# Side-chain edits in a minibinder against a bacterial glyoxalase-family protein

The target is a bacterial glyoxalase/fosfomycin resistance/dioxygenase domain-containing protein.

Target sequence: MNFEVSPYFLITNNAEDLRKQLEEVFGAKTIYIQRIKDRPENARADLDLNELEKIDQCVMSLGDIKIMLADDTEGLPIIKGNNISLCMTFEHVEQTKKVYDHLVSLNAEILKEFSPEFYTDGYGYVKDQFGIAYHLFTKRK

Starting binder sequence: SSKERLKRFLRAEQTQFLLSAFRDVDPDDDGSPAVKRLQRELMALYNRMYDIGGANDPGAVPAIRRDTADLVRRNN

Co-folded model of the target and the binder:
Amino acid sequence: MNFEVSPYFLITNNAEDLRKQLEEVFGAKTIYIQRIKDRPENARADLDLNELEKIDQCVMSLGDIKIMLADDTEGLPIIKGNNISLCMTFEHVEQTKKVYDHLVSLNAEILKEFSPEFYTDGYGYVKDQFGIAYHLFTKRK
Amino acid sequence: SSKERLKRFLRAEQTQFLLSAFRDVDPDDDGSPAVKRLQRELMALYNRMYDIGGANDPGAVPAIRRDTADLVRRNN
Repeated sequence: MNFEVSPYFLITNNAEDLRKQLEEVFGAKTIYIQRIKDRPENARADLDLNELEKIDQCVMSLGDIKIMLADDTEGLPIIKGNNISLCMTFEHVEQTKKVYDHLVSLNAEILKEFSPEFYTDGYGYVKDQFGIAYHLFTKRK
Repeated sequence: SSKERLKRFLRAEQTQFLLSAFRDVDPDDDGSPAVKRLQRELMALYNRMYDIGGANDPGAVPAIRRDTADLVRRNN
């Protein structure tokens, strides 16, 4: 059975900041973006400028996968949990540490401080302000 | 409501369509005329889905699905 997995992030406040974080921290690339301001006029009337810049759909390349992200423009209930995370593996410990430090500088919650472990030269575990948790591993040689 | 169900259906269709359309696009080649045309055509289809959902017009779904499939086919 052949299939693909693409994570979809629905964000309450706000997907643009997550998009910028992914670009700046991980070198992610935005492939497609559509905002409320791009909707037909009757679907965007009476919205303020901040609402008009919200993301309806965005496709990004993140490492070897595609991801999607959007703002919750339709009012779905969103609950930030602690049971799903991204596991990211970097070639060199310096890259892992740089990413860890960058996320912490953006006020990520430290769930496990960056340190060597018996299975990796460097590991950190953080949760960002959007509720996304990251296991940051260094590739085992 | 039937209108809310139609809107959720249309968003699910767009999600799958966007992932399919950009599956093989090189992220460093986002400036090519072909990629820019694909982006514009996808935005036009997205806006048609907003019109269908806003008007609560499920009868327009078969045509949009056909046009979406044709767009993906032409870009693969």

All structures and outcomes described here are computed predictions, plausible but not verified by measurement.

## Round 1: T15I and D51L

Put simply, T15I and D51L together are predicted to make the binder hold the target far less tightly. In the starting design, T15 in helix 1 lies against target Y8 and M68 and hydrogen-bonds to target Q57, while D51 in helix 2 grazes target P40 and N42. The variant cannot be placed reliably, so neither edit can be singled out. The starting design remains the template, the best design so far and the basis for further edits.

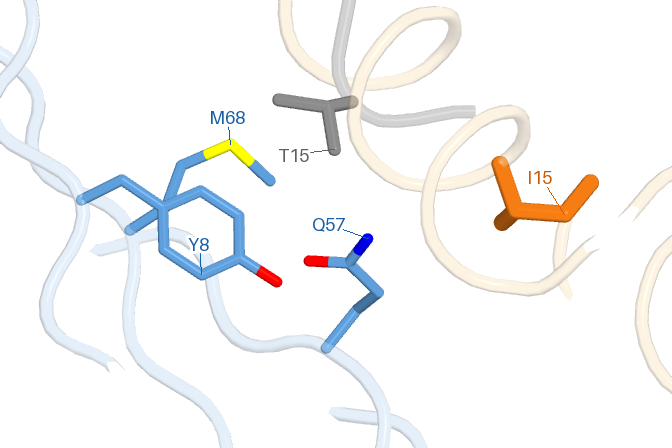
T15I overlaid on the earlier design's pose, with the old side chain in gray, the new one in orange and target Y8, Q57 and M68 in blue. The close-ups each come from a single predicted structure, whose polar contacts are dashed; the text goes by what most predictions agree on, which may be fewer bonds.

## Round 2: G54E

With G54E, predicted binding improves. Neither residue makes a lasting target contact from this helix 2 position, so contacts do not explain the gain. Replacing a flexible glycine may steady the helix. G54E enters the template.

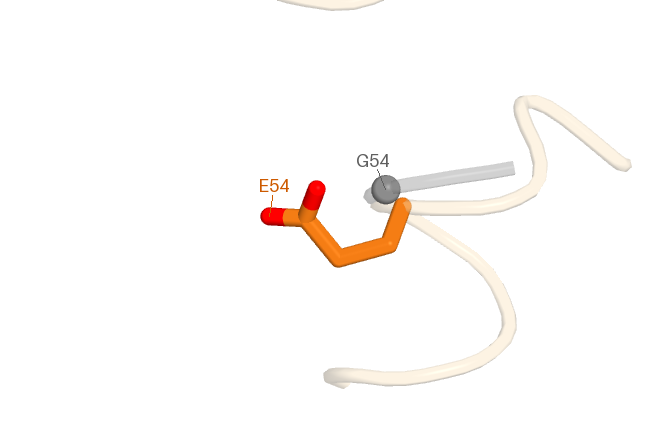
G54E, with no target residue near enough to be drawn.

## Round 3: L19Y and M43I

In essence, L19Y and M43I push modelled binding sharply downward. In the template, L19 in helix 1 rests on target S6 and M68, and M43 in helix 2 on target Q34 and D38. No dependable bound arrangement emerges for the variant. Tyrosine may be too bulky, or the branched isoleucine may fit poorly, but the effects cannot be separated. Both edits are dropped.

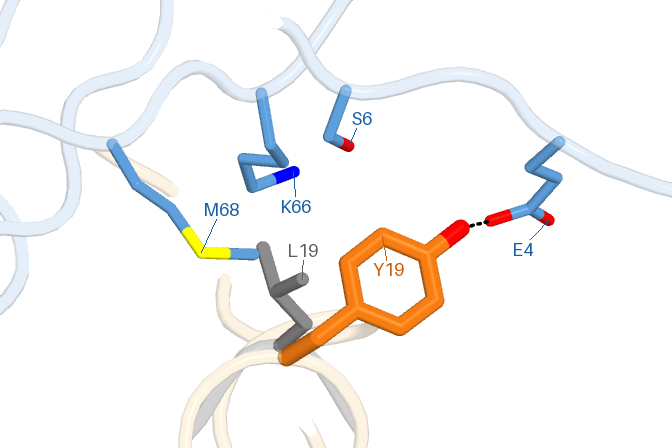
L19Y beside target E4, S6, K66 and M68.

## Round 4: R23L and Y50H

The pair R23L and Y50H seems to diminish predicted affinity. In the binder's loop, L23 still touches target E4 and adds packing and a backbone hydrogen bond with target K66, but lacks arginine's salt bridge to E4. In helix 2, H50 hydrogen-bonds to target R39 but gives up tyrosine's packing against target P40 and A43. Either loss could outweigh the gains, which include a contact between binder F22 and target V59. The template is unchanged.

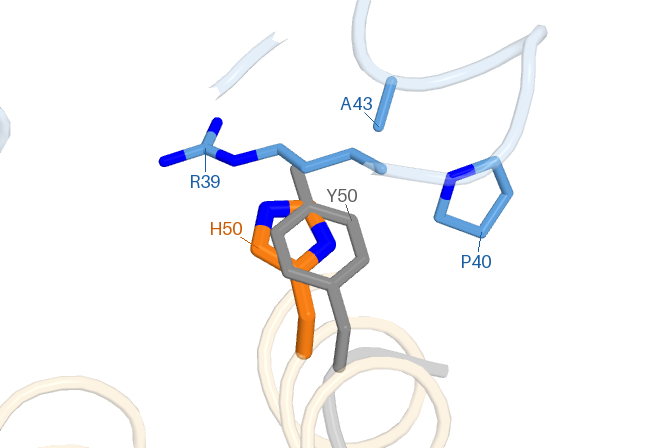
Y50H with target R39, P40 and A43.

## Round 5: T15I

One would expect the T15I variant to bind about as tightly as the template. Isoleucine keeps the packing against target Y8 and M68 but loses the hydrogen bond to target Q57, which binder Y46 now touches. The edit is not retained. Its neutrality suggests that the loss in round 1 stems from D51L or from the combination.

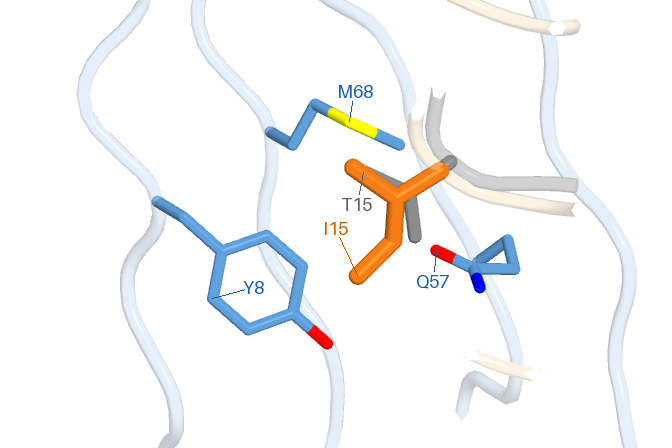
T15I among target Y8, Q57 and M68.

## Round 6: L18Y

When L18Y is applied, association with the target is expected to weaken. From helix 1, L18 nestles among target Y32, Q57, V59 and M68. Tyrosine loses V59, and two hydrogen bonds also disappear: binder R11 to the backbone of target D56, and binder T15 to target Q57. The site appears to fit leucine closely, so a larger ring may displace its neighbours. L18 stays.

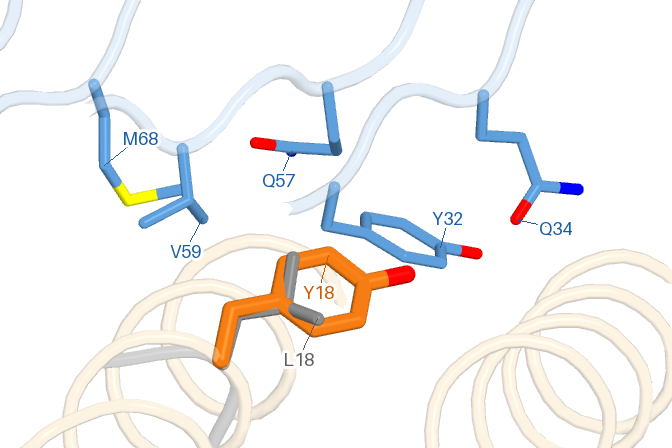
L18Y with target Y32, Q34, Q57, V59 and M68.

## Round 7: R23F

In plain terms, R23F is predicted to loosen the binder's grip greatly. R23 lies along target E4 and pairs with its charge, whereas the variant has no trustworthy placement. A rigid, nonpolar ring probably suits this polar site less well than flexible arginine, although the contacts do not explain the size of the loss. The template keeps R23.

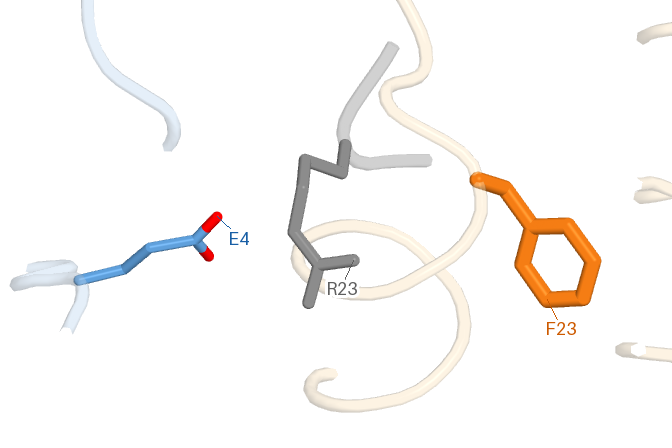
R23F overlaid on the earlier design's pose, beside target E4.

## Round 8: P27A

With P27A, computed binding holds roughly steady. The loop proline touches target K29 and S61, while alanine reaches only K29. Binder Q14 replaces T15 as the hydrogen-bond partner of target Q57. Binder R23 also loses its salt bridge to target E4, suggesting that this bridge alone does not account for arginine's value. The edit is not carried forward.

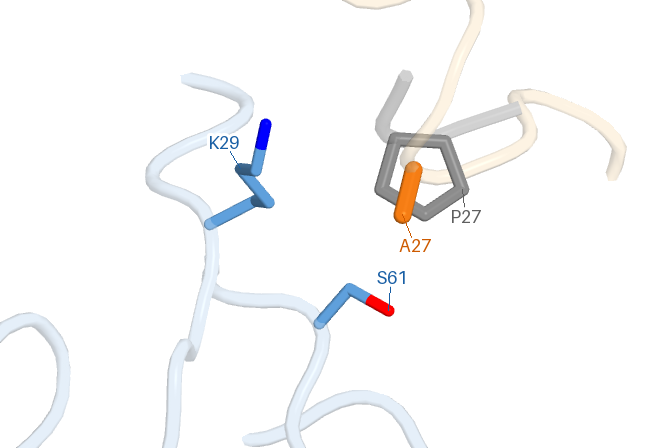
P27A next to target K29 and S61.

## Round 9: L18S and Y50K

Taken together, L18S and Y50K drive predicted binding steeply downward. They remove the leucine seated among target Y32, Q57, V59 and M68 and the ring lying on target R39, P40 and A43, and the variant's position becomes uncertain. Serine may underfill the first site, and lysine may be repelled by target R39, but neither is tested alone. Both are discarded.

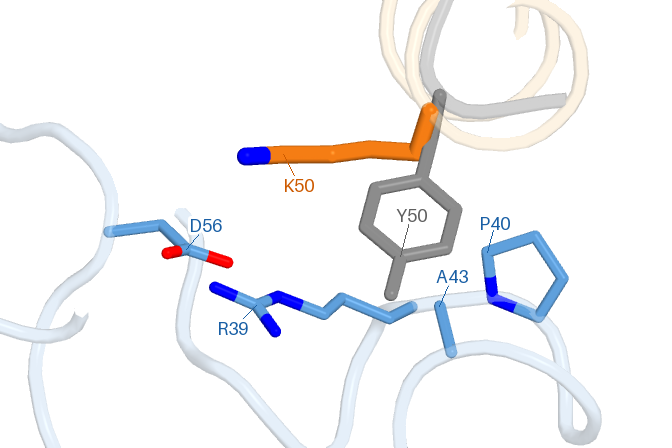
Y50K with target R39, P40, A43 and D56.

## Round 10: T15V

Compared with the template, the T15V variant would be expected to bind about equally well. Like isoleucine, valine preserves contact with target Y8 and M68 and forgoes the hydrogen bond to target Q57, which again meets binder Y46. Packing by a branched side chain thus seems sufficient here, with or without a hydroxyl. T15 remains.

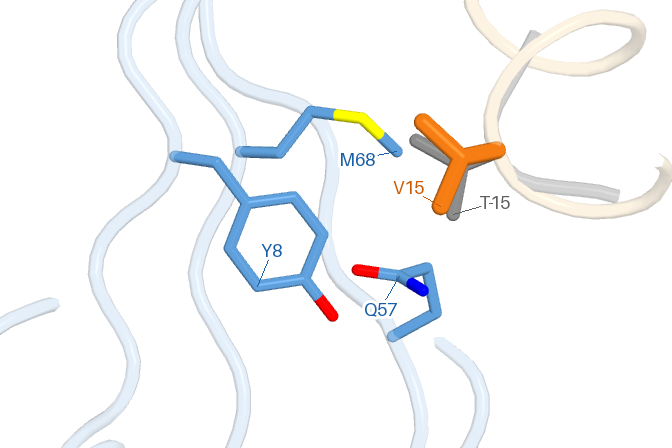
T15V beside target Y8, Q57 and M68.

## Round 11: Y46V

When Y46V is introduced, modelled binding strengthens. Y46 in helix 2 lies against target Q34 and D56 and hydrogen-bonds to the latter, whereas valine only brushes target Y32 and Q34. These reduced contacts do not explain the gain, though the large ring may have hindered the seating of neighbouring residues. Y46V joins the template.

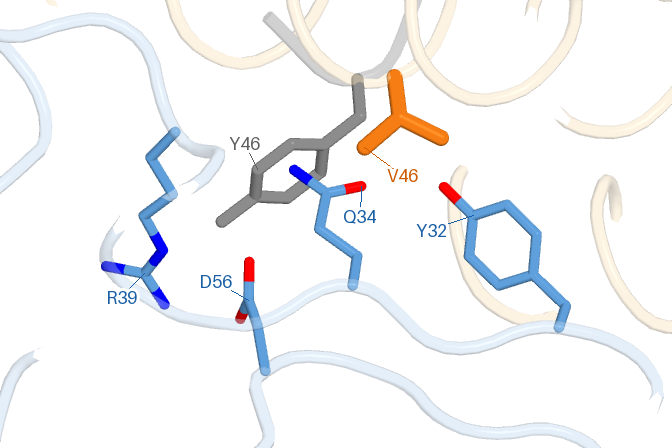
Y46V with target Y32, Q34, R39 and D56.

## Round 12: P27L

Simply stated, P27L is predicted to make the binder attach less tightly. Leucine leaves proline's partners, target K29 and S61, for target I31. Binder L42 gains contact with target Y32, but binder T15 and L18 lose target Y8 and M68, respectively. Since alanine is tolerated, the likely problem is extra bulk that shifts the loop and helix 1. P27 is kept.

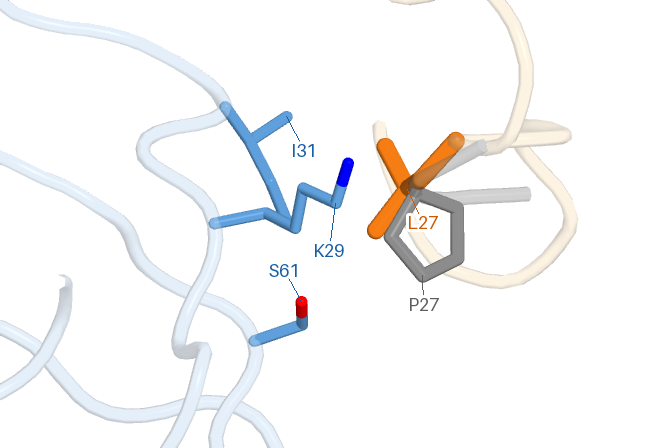
P27L near target K29, I31 and S61.

## Round 13: D51N

With D51N, predicted binding stays about level. Aspartate and asparagine both rest against target P40, so the negative charge appears dispensable when size and polarity are preserved. The template retains D51.

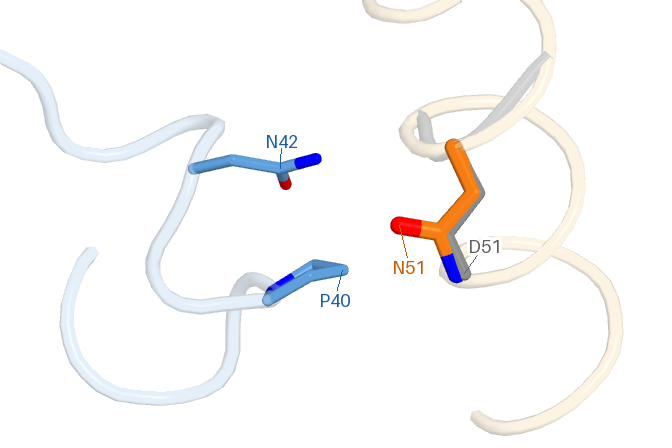
D51N beside target P40 and N42.

## Round 14: D30L

In effect, D30L pushes computed binding upward. The loop aspartate only skims target K29 and T30, whereas leucine settles against target K29 and I31. Binder R23 gains a backbone hydrogen bond to target K66, while binder R11 loses its bond to target Y8. Covering the nonpolar I31 with an aliphatic chain plausibly explains the benefit. D30L is carried forward.

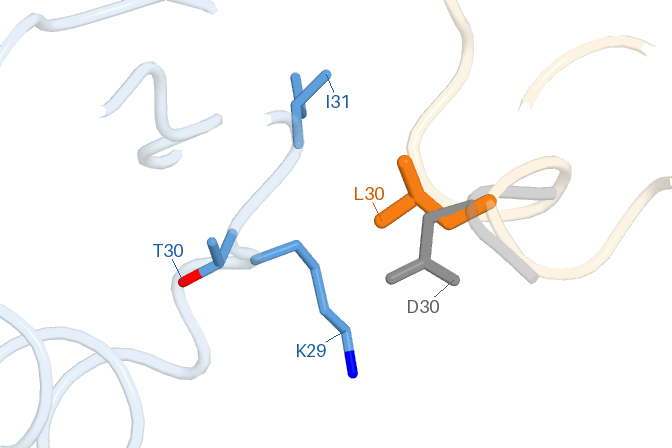
D30L with target K29, T30 and I31.

## Round 15: L42A and M43R

Jointly, L42A and M43R seem to enhance predicted affinity. In helix 2, residue 42 has only marginal contact with target Y32 before and after. R43 keeps methionine's packing against target Y32 and D38, loses target Q34, and adds a salt bridge to D38 and a hydrogen bond to the backbone of target I33.

Elsewhere, binder R11 regains its bond to target Y8, binder V25 and Y50 meet target I31 and D56, respectively, and binder L30 leaves target K29. Arginine's polar contacts offer a reasonable explanation, but a contribution from L42A cannot be excluded. Both edits enter the template.

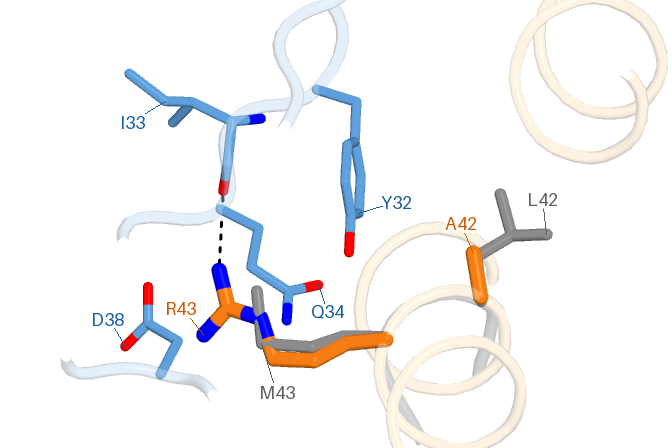
M43R and L42A with target Y32, I33, Q34 and D38.

## Round 16: E54S

One would expect the E54S variant to hold the target about as firmly as the template does. E54 now lies against target N42 and A43, which serine scarcely reaches. Those contacts therefore seem to add little, consistent with the gain in round 2 arising from the removal of glycine. E54 stays.

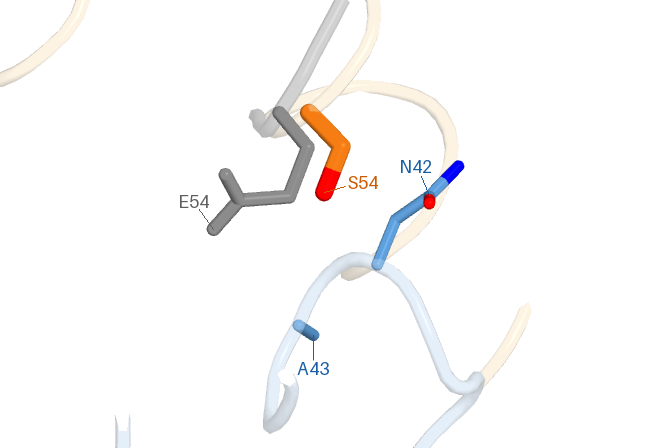
E54S next to target N42 and A43.

## Round 17: L30K

When L30K is applied, binding is predicted to persist essentially unchanged. Lysine maintains the packing against target I31 and adds target K29, while binder P27 touches target S61. The hydrocarbon stem of lysine can probably stand in for leucine, as the short aspartate cannot. The template keeps L30.

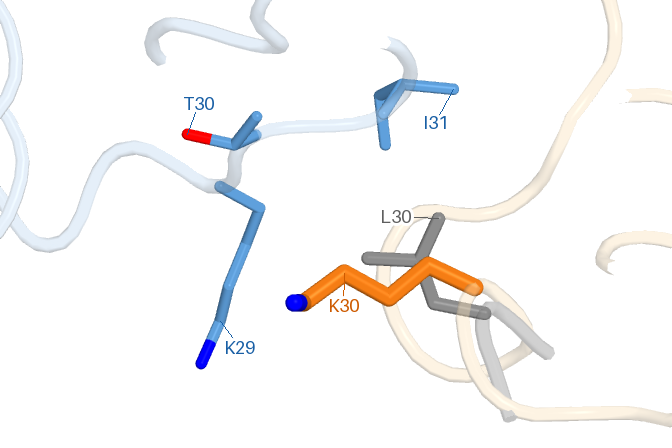
L30K beside target K29, T30 and I31.

## The design combining D30L, L42A, M43R, Y46V and G54E

The best design overall is the template from round 15, which is predicted to bind far better than the start and has a confidently modelled interface.

Final binder sequence: SSKERLKRFLRAEQTQFLLSAFRDVDPDDLGSPAVKRLQREARALVNRMYDIGEANDPGAVPAIRRDTADLVRRNN

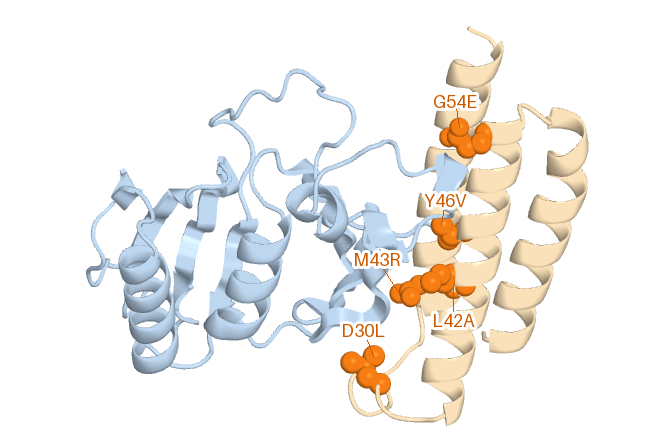
The whole final complex, with the target in pale blue, the binder in pale orange and side chains that differ from the start as orange spheres.

## What the target asks of a binder

In helix 1, the predictions favor a closely fitted nonpolar face: L18 against target Y32, Q57 and M68, L19 against target S6 and M68, and F22 against target I31 and Y32. Position 15 accepts threonine, valine or isoleucine. Binder R11 and Q14, never edited, supply polar contacts to target Y8, D56 and Q57.

In the loop, they favor arginine at 23 facing target E4, a compact residue at 27, and leucine or lysine at 30 to cover target I31. In helix 2, they favor R43 opposite target D38, tested only with A42, along with valine at 46 and Y50 across target R39, P40 and A43. The unedited binder Q39 and N47 add hydrogen bonds to the target backbone.

The predictions argue against tyrosine at binder positions 18 and 46, phenylalanine at 23, leucine at 27, aspartate at 30 and glycine at 54. L18S, L19Y, R23L, M43I, Y50H, Y50K and D51L also warrant caution, although each appears only within an unfavorable pair.